Reshaping an antibody against a tetratricopeptide repeat protein

The starting design is an antibody Fv that sits across the helices of a tetratricopeptide repeat protein from Pseudomonadota. All structures and outcomes here come from computation, and none from experiment.

The target: MRQVLEKLLQDGKDDALLRFTLGSICLQEADLETALAHVERAIAFDPDYSAAWKLRGAILHKLARFEEAIQVWREGRAVAERKGDLQAAKEIGVFLKRLERQCIAANRND

The starting design: VH: QVQLQQPGAEVVKPGASVRLSCKASGYTFTSYYMNWVKQRPGQGLEWIGNIDPGNGYINHNEKFKSKATLTADTSSSTAYMQLSSLTSDDSAVYYCARSGRGLSLFKYWGQGTTLTVSS VL: DVQMTQSPASLSVSVGETVTITCRASENIYNALAWYQQKQGKSPQLLVYAASYLAAGVPSRFSGSGSGTQYSLKINSLQSEDFGSYYCQHDFKYPYTFGSGTKLEIK

Predicted complex (target, then binder):
Amino acid sequence: MRQVLEKLLQDGKDDALLRFTLGSICLQEADLETALAHVERAIAFDPDYSAAWKLRGAILHKLARFEEAIQVWREGRAVAERKGDLQAAKEIGVFLKRLERQCIAANRND
Amino acid sequence: QVQLQQPGAEVVKPGASVRLSCKASGYTFTSYYMNWVKQRPGQGLEWIGNIDPGNGYINHNEKFKSKATLTADTSSSTAYMQLSSLTSDDSAVYYCARSGRGLSLFKYWGQGTTLTVSS
Amino acid sequence: DVQMTQSPASLSVSVGETVTITCRASENIYNALAWYQQKQGKSPQLLVYAASYLAAGVPSRFSGSGSGTQYSLKINSLQSEDFGSYYCQHDFKYPYTFGSGTKLEIK
Repeated sequence: MRQVLEKLLQDGKDDALLRFTLGSICLQEADLETALAHVERAIAFDPDYSAAWKLRGAILHKLARFEEAIQVWREGRAVAERKGDLQAAKEIGVFLKRLERQCIAANRND
Repeated sequence: QVQLQQPGAEVVKPGASVRLSCKASGYTFTSYYMNWVKQRPGQGLEWIGNIDPGNGYINHNEKFKSKATLTADTSSSTAYMQLSSLTSDDSAVYYCARSGRGLSLFKYWGQGTTLTVSS
Repeated sequence: DVQMTQSPASLSVSVGETVTITCRASENIYNALAWYQQKQGKSPQLLVYAASYLAAGVPSRFSGSGSGTQYSLKINSLQSEDFGSYYCQHDFKYPYTFGSGTKLEIK
């Protein structure tokens, strides 16, 4: 799957959906820095792409870049709310709340 | 024990540059953002920006983007802020403050450096 | 930018009284709010983070509350060591901003 999509990219079929899909696959393969680069390109093509914002935060979370993950998910929730994507807003909100609680607990013990 | 060490005072001439230091100890320097905060007499606190010492990522308050340059030296666990083209408006106390884990709550502060730009 | 409007600017009160300091954010900051105390000539000290969580070592007479755009710091049974300046700060998005401060003076 990844090789097929990379060939489409090489052939000039670059768009938000292709980049998001490559980002998802790279994350599944634990190629975290490549996953992040693809998802950032997806958002550059379509800043209203709620699923790409959700994915970007998930990759940053797996990289343990927690402040960035929180900031990205806050923006992603705002994007989803503005376009009326209630499902995406709810999903991002759950991930955000969970990470914020983890950070709150970590800071109590610091 | 977490400590942030800053020089107490700096005196500089208008138009010059100065590099303020913040030496961290008692924690893993690369695991937390370092923030810089300005306080002028009779005015409140202004966030200047921060740096992630682990990867060099910097965020600026746009107001200070051309004034302040943030760097970090991981080998000495020291954060730096260079202030350029100094004027009397730059006379203030400058604090470094460490972010919390994942949140920018400022639990640990340096004692502050009092910068005086003499005319 | 998120603007923080803090009130009152100053307060003159007696030991033992209860005080409330407020901050209003220009937009919803989703509890991303901290409170600091600054004594004369000293650096600020964290009291409360995430709107309502008390920092380690802070006396229980301090409490934070609020949501959305409106937040408060409450000091029950004020002690003589509580005078100084108080600031709110949001960490919702860049740039981070502080309230203008509240100077708490003992009557």

Numbering is sequential along each chain. Binder residues carry a VH or VL label, and unlabelled ones belong to the target. The VH CDR-H3 loop lies against Phe66, Glu67 and the stretch from Cys103 to Asp110, while the other VH loops face Glu67 and Glu68. VL covers Ile104 and Arg108 and reaches across to Gln71, Arg74 and Arg77.

The first step changes VH leucine 103 to asparagine and VL tyrosine 53 to threonine, and the result is predicted to bind far worse. The leucine rests on Cys103 and Ile104, and the tyrosine on Ile104 and Arg108. The variant cannot be placed reliably, so its contacts are unknown, but two polar replacements may suit this greasy patch poorly.

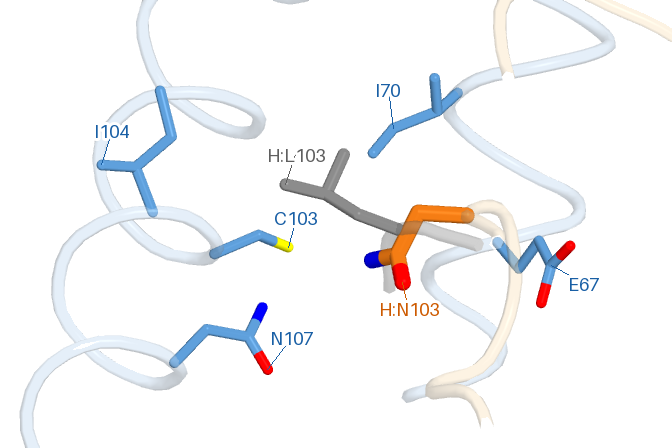
VH leucine 103 to asparagine, overlaid on the earlier pose near Cys103 and Ile104, with the old side chain gray, the new one orange and target residues blue. Here and below, any dashes link polar atoms that lie close in one sampled model; some don't hold up in repeat predictions, and the text doesn't count them.

Next come VH glycine 100 to arginine and VL tyrosine 49 to isoleucine. This pair is also predicted to bind far worse. The glycine only grazes Asn107, but the tyrosine lies against Ile104 and Asn107 and hydrogen bonds to the backbone of Ile104 and Arg108, which an isoleucine side chain cannot do. Again no trustworthy pose emerges, and either swap could be responsible.

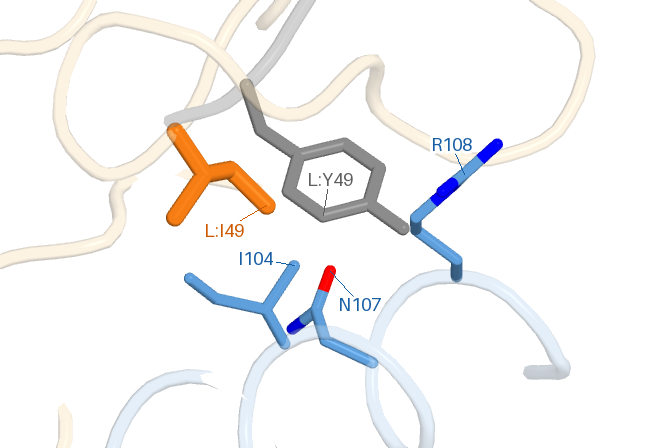
VL tyrosine 49 to isoleucine, beside Ile104, Asn107 and Arg108.

Changing VH tyrosine 32 to arginine and VH leucine 105 to isoleucine gives a variant predicted to bind far better. Where the tyrosine hardly reaches Asp110, the arginine forms a salt bridge, and the isoleucine keeps the leucine's contact with Asn107. Glu67 trades a hydrogen bond from VL Tyr94 for one from VH Ser99. The charge pairing is a plausible cause, though neither swap is tested alone. Both enter the working design.

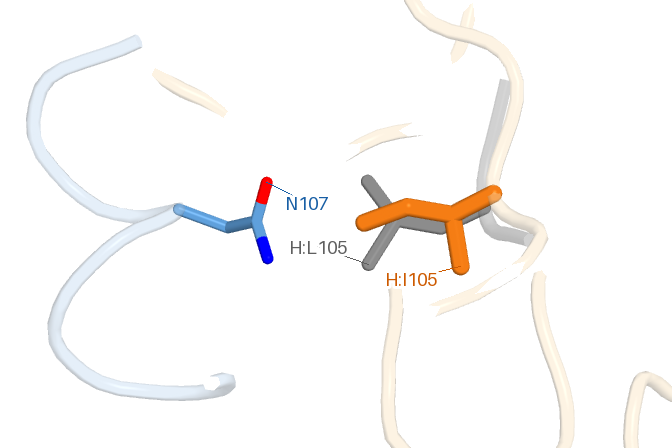
VH leucine 105 to isoleucine, next to Asn107.

With VL serine 52 to aspartate and VL phenylalanine 92 to tyrosine, the design is predicted to bind better. Neither residue at VL 52 makes lasting contact with the target. VL Tyr92 keeps the phenylalanine's packing and backbone hydrogen bond with Arg74 and adds a backbone bond to Gln71, while VH Ser99 lets go of Glu67. The credit cannot be divided, and both swaps carry forward.

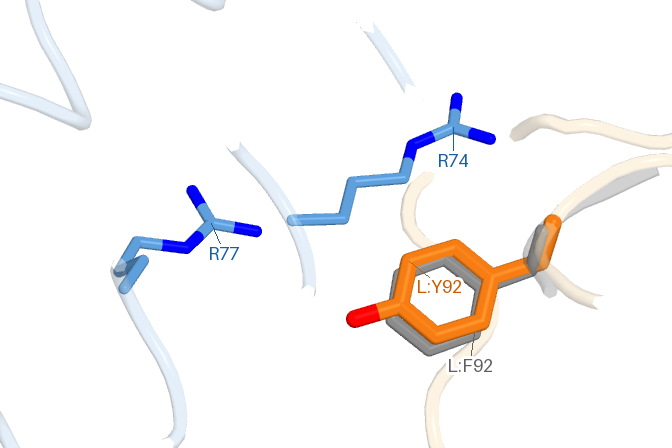
VL phenylalanine 92 to tyrosine, with Arg74 and Arg77.

VH tyrosine 57 to phenylalanine leaves predicted binding about the same. Without its hydroxyl, this CDR-H2 ring goes from resting on Glu68 to brushing it, which suggests the contact is worth little. The swap is not kept.

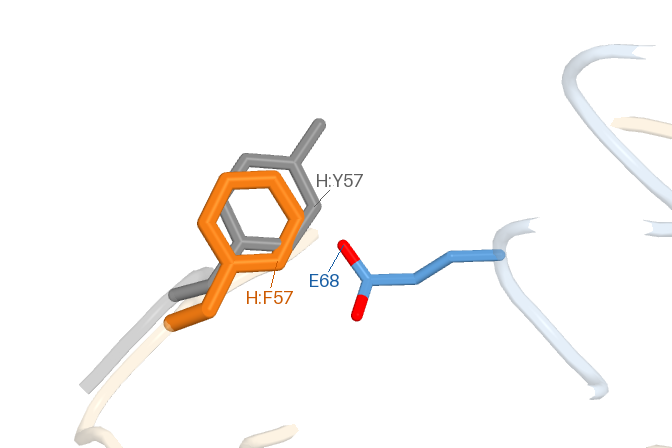
VH tyrosine 57 to phenylalanine, near Glu68.

The next step combines VH asparagine 50 to glycine with VH leucine 103 to alanine, and predicted binding is essentially unchanged. VH 50 loses a faint contact with Glu67, and VH Tyr33 stops packing there. The alanine gives up Cys103 and Ile104 and only skims Glu67 and Asn107. The leucine's bulk thus seems dispensable, at least in this pairing. The working design stays as it is.

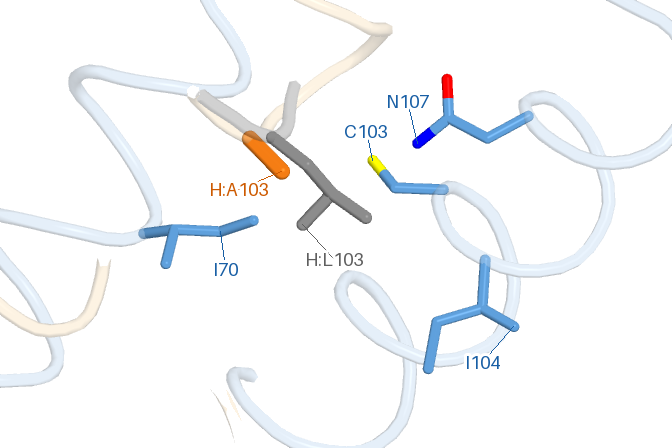
VH leucine 103 to alanine, among Ile70, Cys103, Ile104 and Asn107.

Together, VL alanine 32 to aspartate and VL tyrosine 49 to asparagine yield a design predicted to bind worse. The aspartate turns a slight contact with Arg74 into a salt bridge, but sits near the similarly charged Glu100. The asparagine loses the tyrosine's packing and hydrogen bonds, scarcely reaching Ile104. Other hydrogen bonds come and go across the interface, and the costs apparently outweigh the gains.

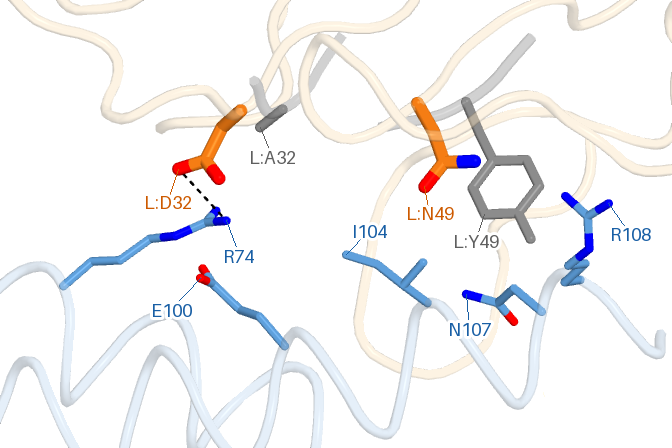
VL alanine 32 to aspartate and VL tyrosine 49 to asparagine, with Arg74, Glu100 and Ile104.

After VH leucine 103 to threonine alone, the antibody is predicted to bind worse. Threonine gains a hydrogen bond to Asn107 but leaves Cys103 and Ile104. Since the alanine variant loses that packing at no overall cost, the trouble may be a polar, branched side chain beside a nonpolar surface.

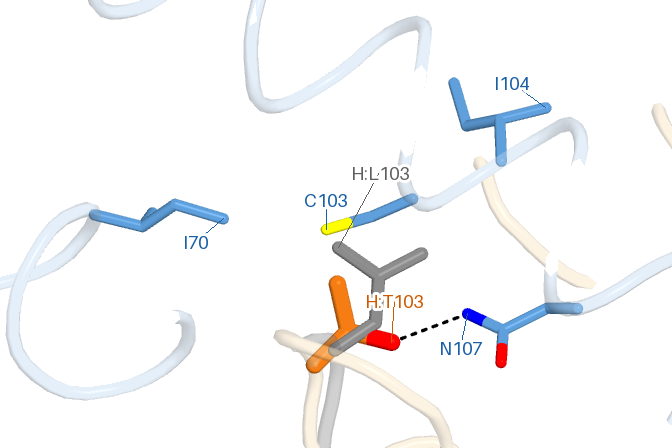
VH leucine 103 to threonine, facing Cys103, Ile104 and Asn107.

Pairing VH tyrosine 33 to isoleucine with VH glycine 100 to tyrosine makes predicted binding worse. In the working design, VH Tyr33 lies against Glu67 and Glu68 and hydrogen bonds to the latter; isoleucine keeps only the Glu67 contact. The new VH Tyr100 settles on Asn107 and Asp110, perhaps displacing its neighbours, since VH Ile105 and VL Tyr49 come off Asn107 and VH Lys107 loses its bond to the Asp110 backbone.

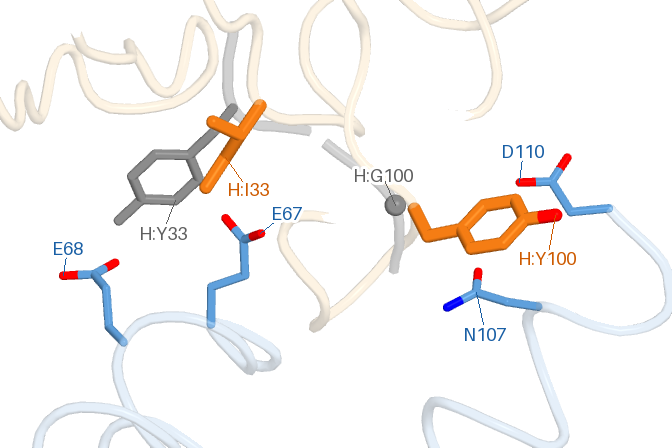
VH tyrosine 33 to isoleucine and VH glycine 100 to tyrosine, with Glu67, Glu68, Asn107 and Asp110.

Another step takes VH leucine 103 to arginine, and the variant is predicted to bind far worse. The contact with Cys103 and Ile104 disappears, and the new positive charge lands close to Arg74. Repulsion probably adds to the cost of putting a long, charged side chain in a hydrophobic spot.

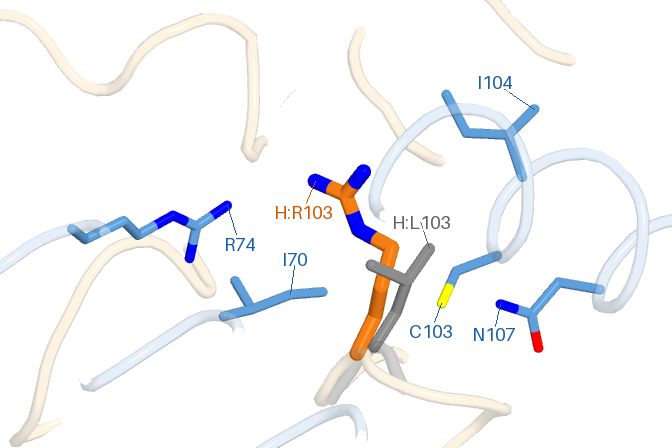
VH leucine 103 to arginine, near Arg74, Cys103 and Ile104.

VH tyrosine 33 to arginine, made alongside VH serine 99 to threonine, has little effect on predicted binding. A salt bridge to Glu68 replaces the tyrosine's packing and hydrogen bond, possibly an even trade, and threonine touches Glu67 as lightly as serine does. New contacts from VH Lys107 to Asn107 and VL Tyr53 to Arg108 do not tip the balance. Neither swap is kept.

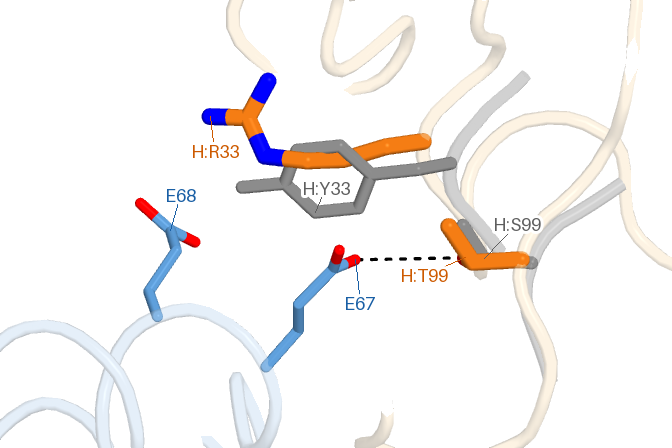
VH tyrosine 33 to arginine and VH serine 99 to threonine, beside Glu67 and Glu68.

With VH tyrosine 108 to histidine, the design is predicted to bind about as well as before. The tyrosine just brushes Asp110 and the histidine has no consistent contact, so little seems to be at stake. The tyrosine stays.

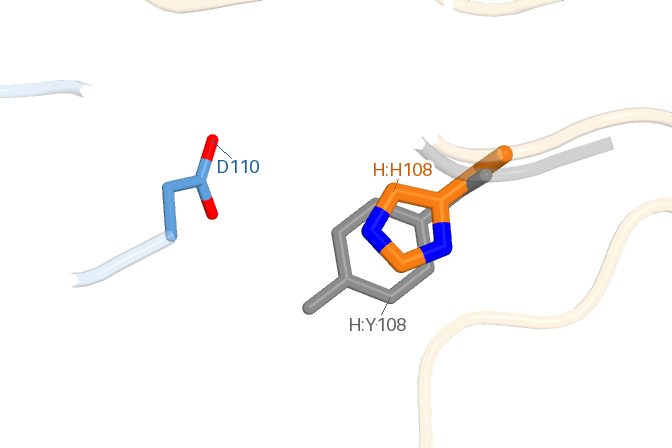
VH tyrosine 108 to histidine, near Asp110.

Changing VL tyrosine 53 to leucine worsens predicted binding. In the working design this CDR-L2 ring covers Ile104, whereas leucine leans on Arg108 instead. The broad aromatic face probably shields the hydrophobic Ile104 more effectively.

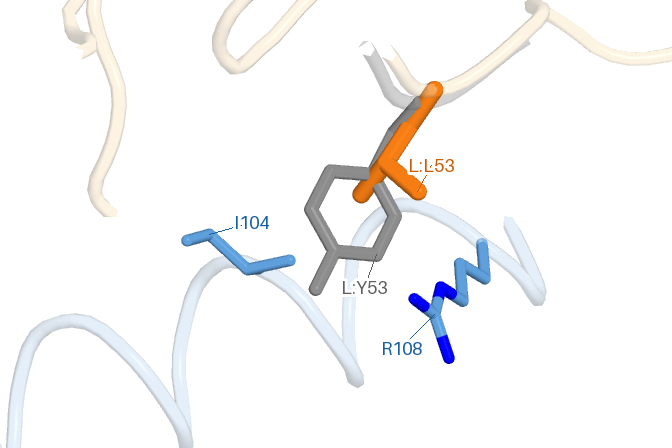
VL tyrosine 53 to leucine, with Ile104 and Arg108.

A variant carrying VH arginine 101 to asparagine and VL tyrosine 49 to aspartate is predicted to bind worse. The asparagine preserves the backbone hydrogen bond to Asn107 but loses the long arginine's packing against Phe66 and Ala106. The aspartate retains only a glancing contact with Ile104. VL Tyr53 picks up Arg108 and VL Tyr94 bonds to Glu67, seemingly too little to offset two shortened side chains.

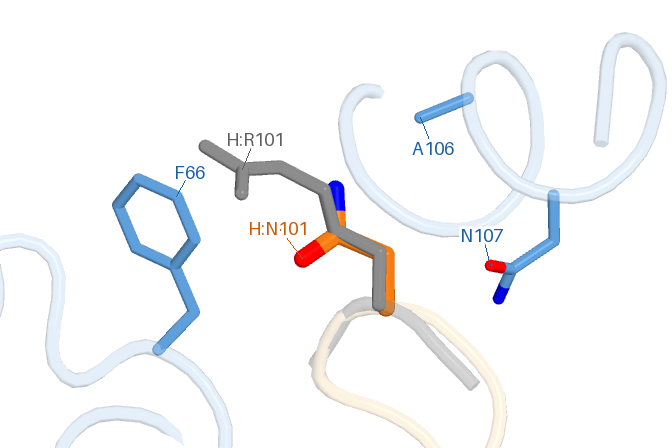
VH arginine 101 to asparagine, beside Phe66, Ala106 and Asn107.

VH glycine 102 to histidine produces a design predicted to bind far worse. The glycine lightly touches Phe66, Glu67, Ile70 and Cys103, while histidine presses against Phe66 and Cys103, and VH Asp52 is no longer close to the like charge of Glu68. These changes look helpful and do not explain the result. The loop may need glycine's small size or backbone flexibility.

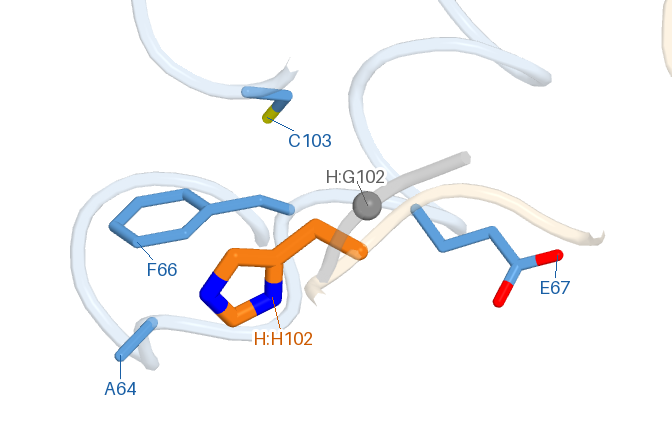
VH glycine 102 to histidine, among Ala64, Phe66, Glu67 and Cys103.

Taking VH tyrosine 57 to asparagine gives an antibody predicted to bind better, and it becomes the working design. Packing against Glu68 fades to a light touch. Phenylalanine loosens the same contact with no benefit, so the contacts do not account for the gain; a small polar residue may simply sit more comfortably here.

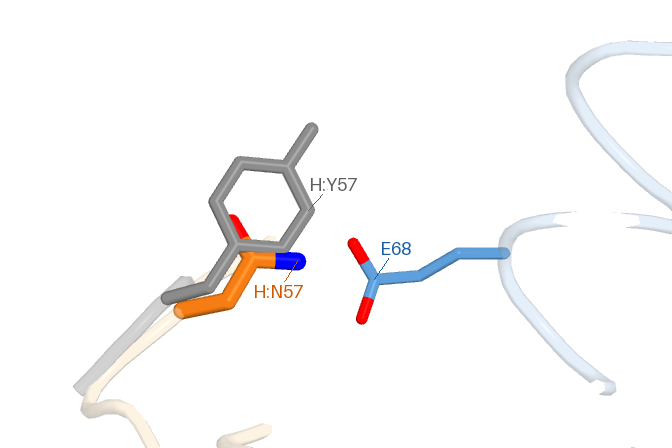
VH tyrosine 57 to asparagine, next to Glu68.

This is the best design overall, and it is predicted to bind far better than the start. Its new residues are VH Arg32, VH Asn57, VH Ile105, VL Asp52 and VL Tyr92.

The final design: VH: QVQLQQPGAEVVKPGASVRLSCKASGYTFTSRYMNWVKQRPGQGLEWIGNIDPGNGNINHNEKFKSKATLTADTSSSTAYMQLSSLTSDDSAVYYCARSGRGLSIFKYWGQGTTLTVSS VL: DVQMTQSPASLSVSVGETVTITCRASENIYNALAWYQQKQGKSPQLLVYAADYLAAGVPSRFSGSGSGTQYSLKINSLQSEDFGSYYCQHDYKYPYTFGSGTKLEIK

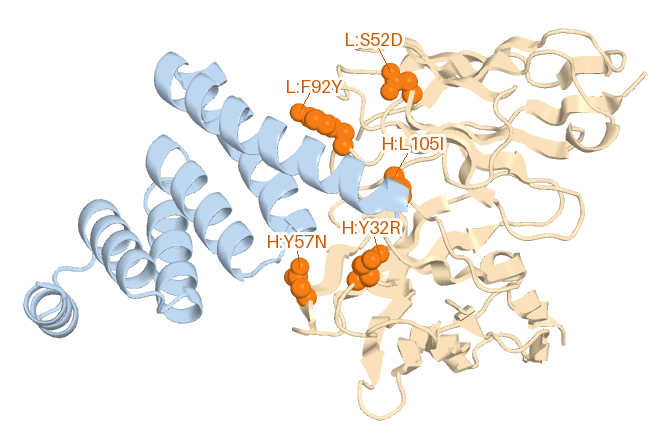
The whole final complex, with the target pale blue, the binder pale orange and side chains that differ from the start as orange spheres.

For this target, the predictions favor positive charge beside Asp110, supplied by VH Arg32 and VH Arg98, and aromatic cover over Ile104 from VL Tyr49 and VL Tyr53. Every variant lacking VL Tyr49 fares worse, though each carries a second swap. The favored design also lays the long VH Arg101 against Phe66 and Ala106, VH Ile105 against Asn107, and VL Tyr92 against Arg74. Hydroxyl-bearing VH Tyr33, VH Ser104 and VL Tyr96 meet the acidic Glu67 and Glu68, and nearby VH 57 does better with asparagine than with either ring tried.

Within CDR-H3, the predictions favor glycine at VH 102 and a nonpolar side chain at VH 103. They argue against bulk at the former, polarity or positive charge at the latter, and trading the VL tyrosines over Ile104 for smaller residues.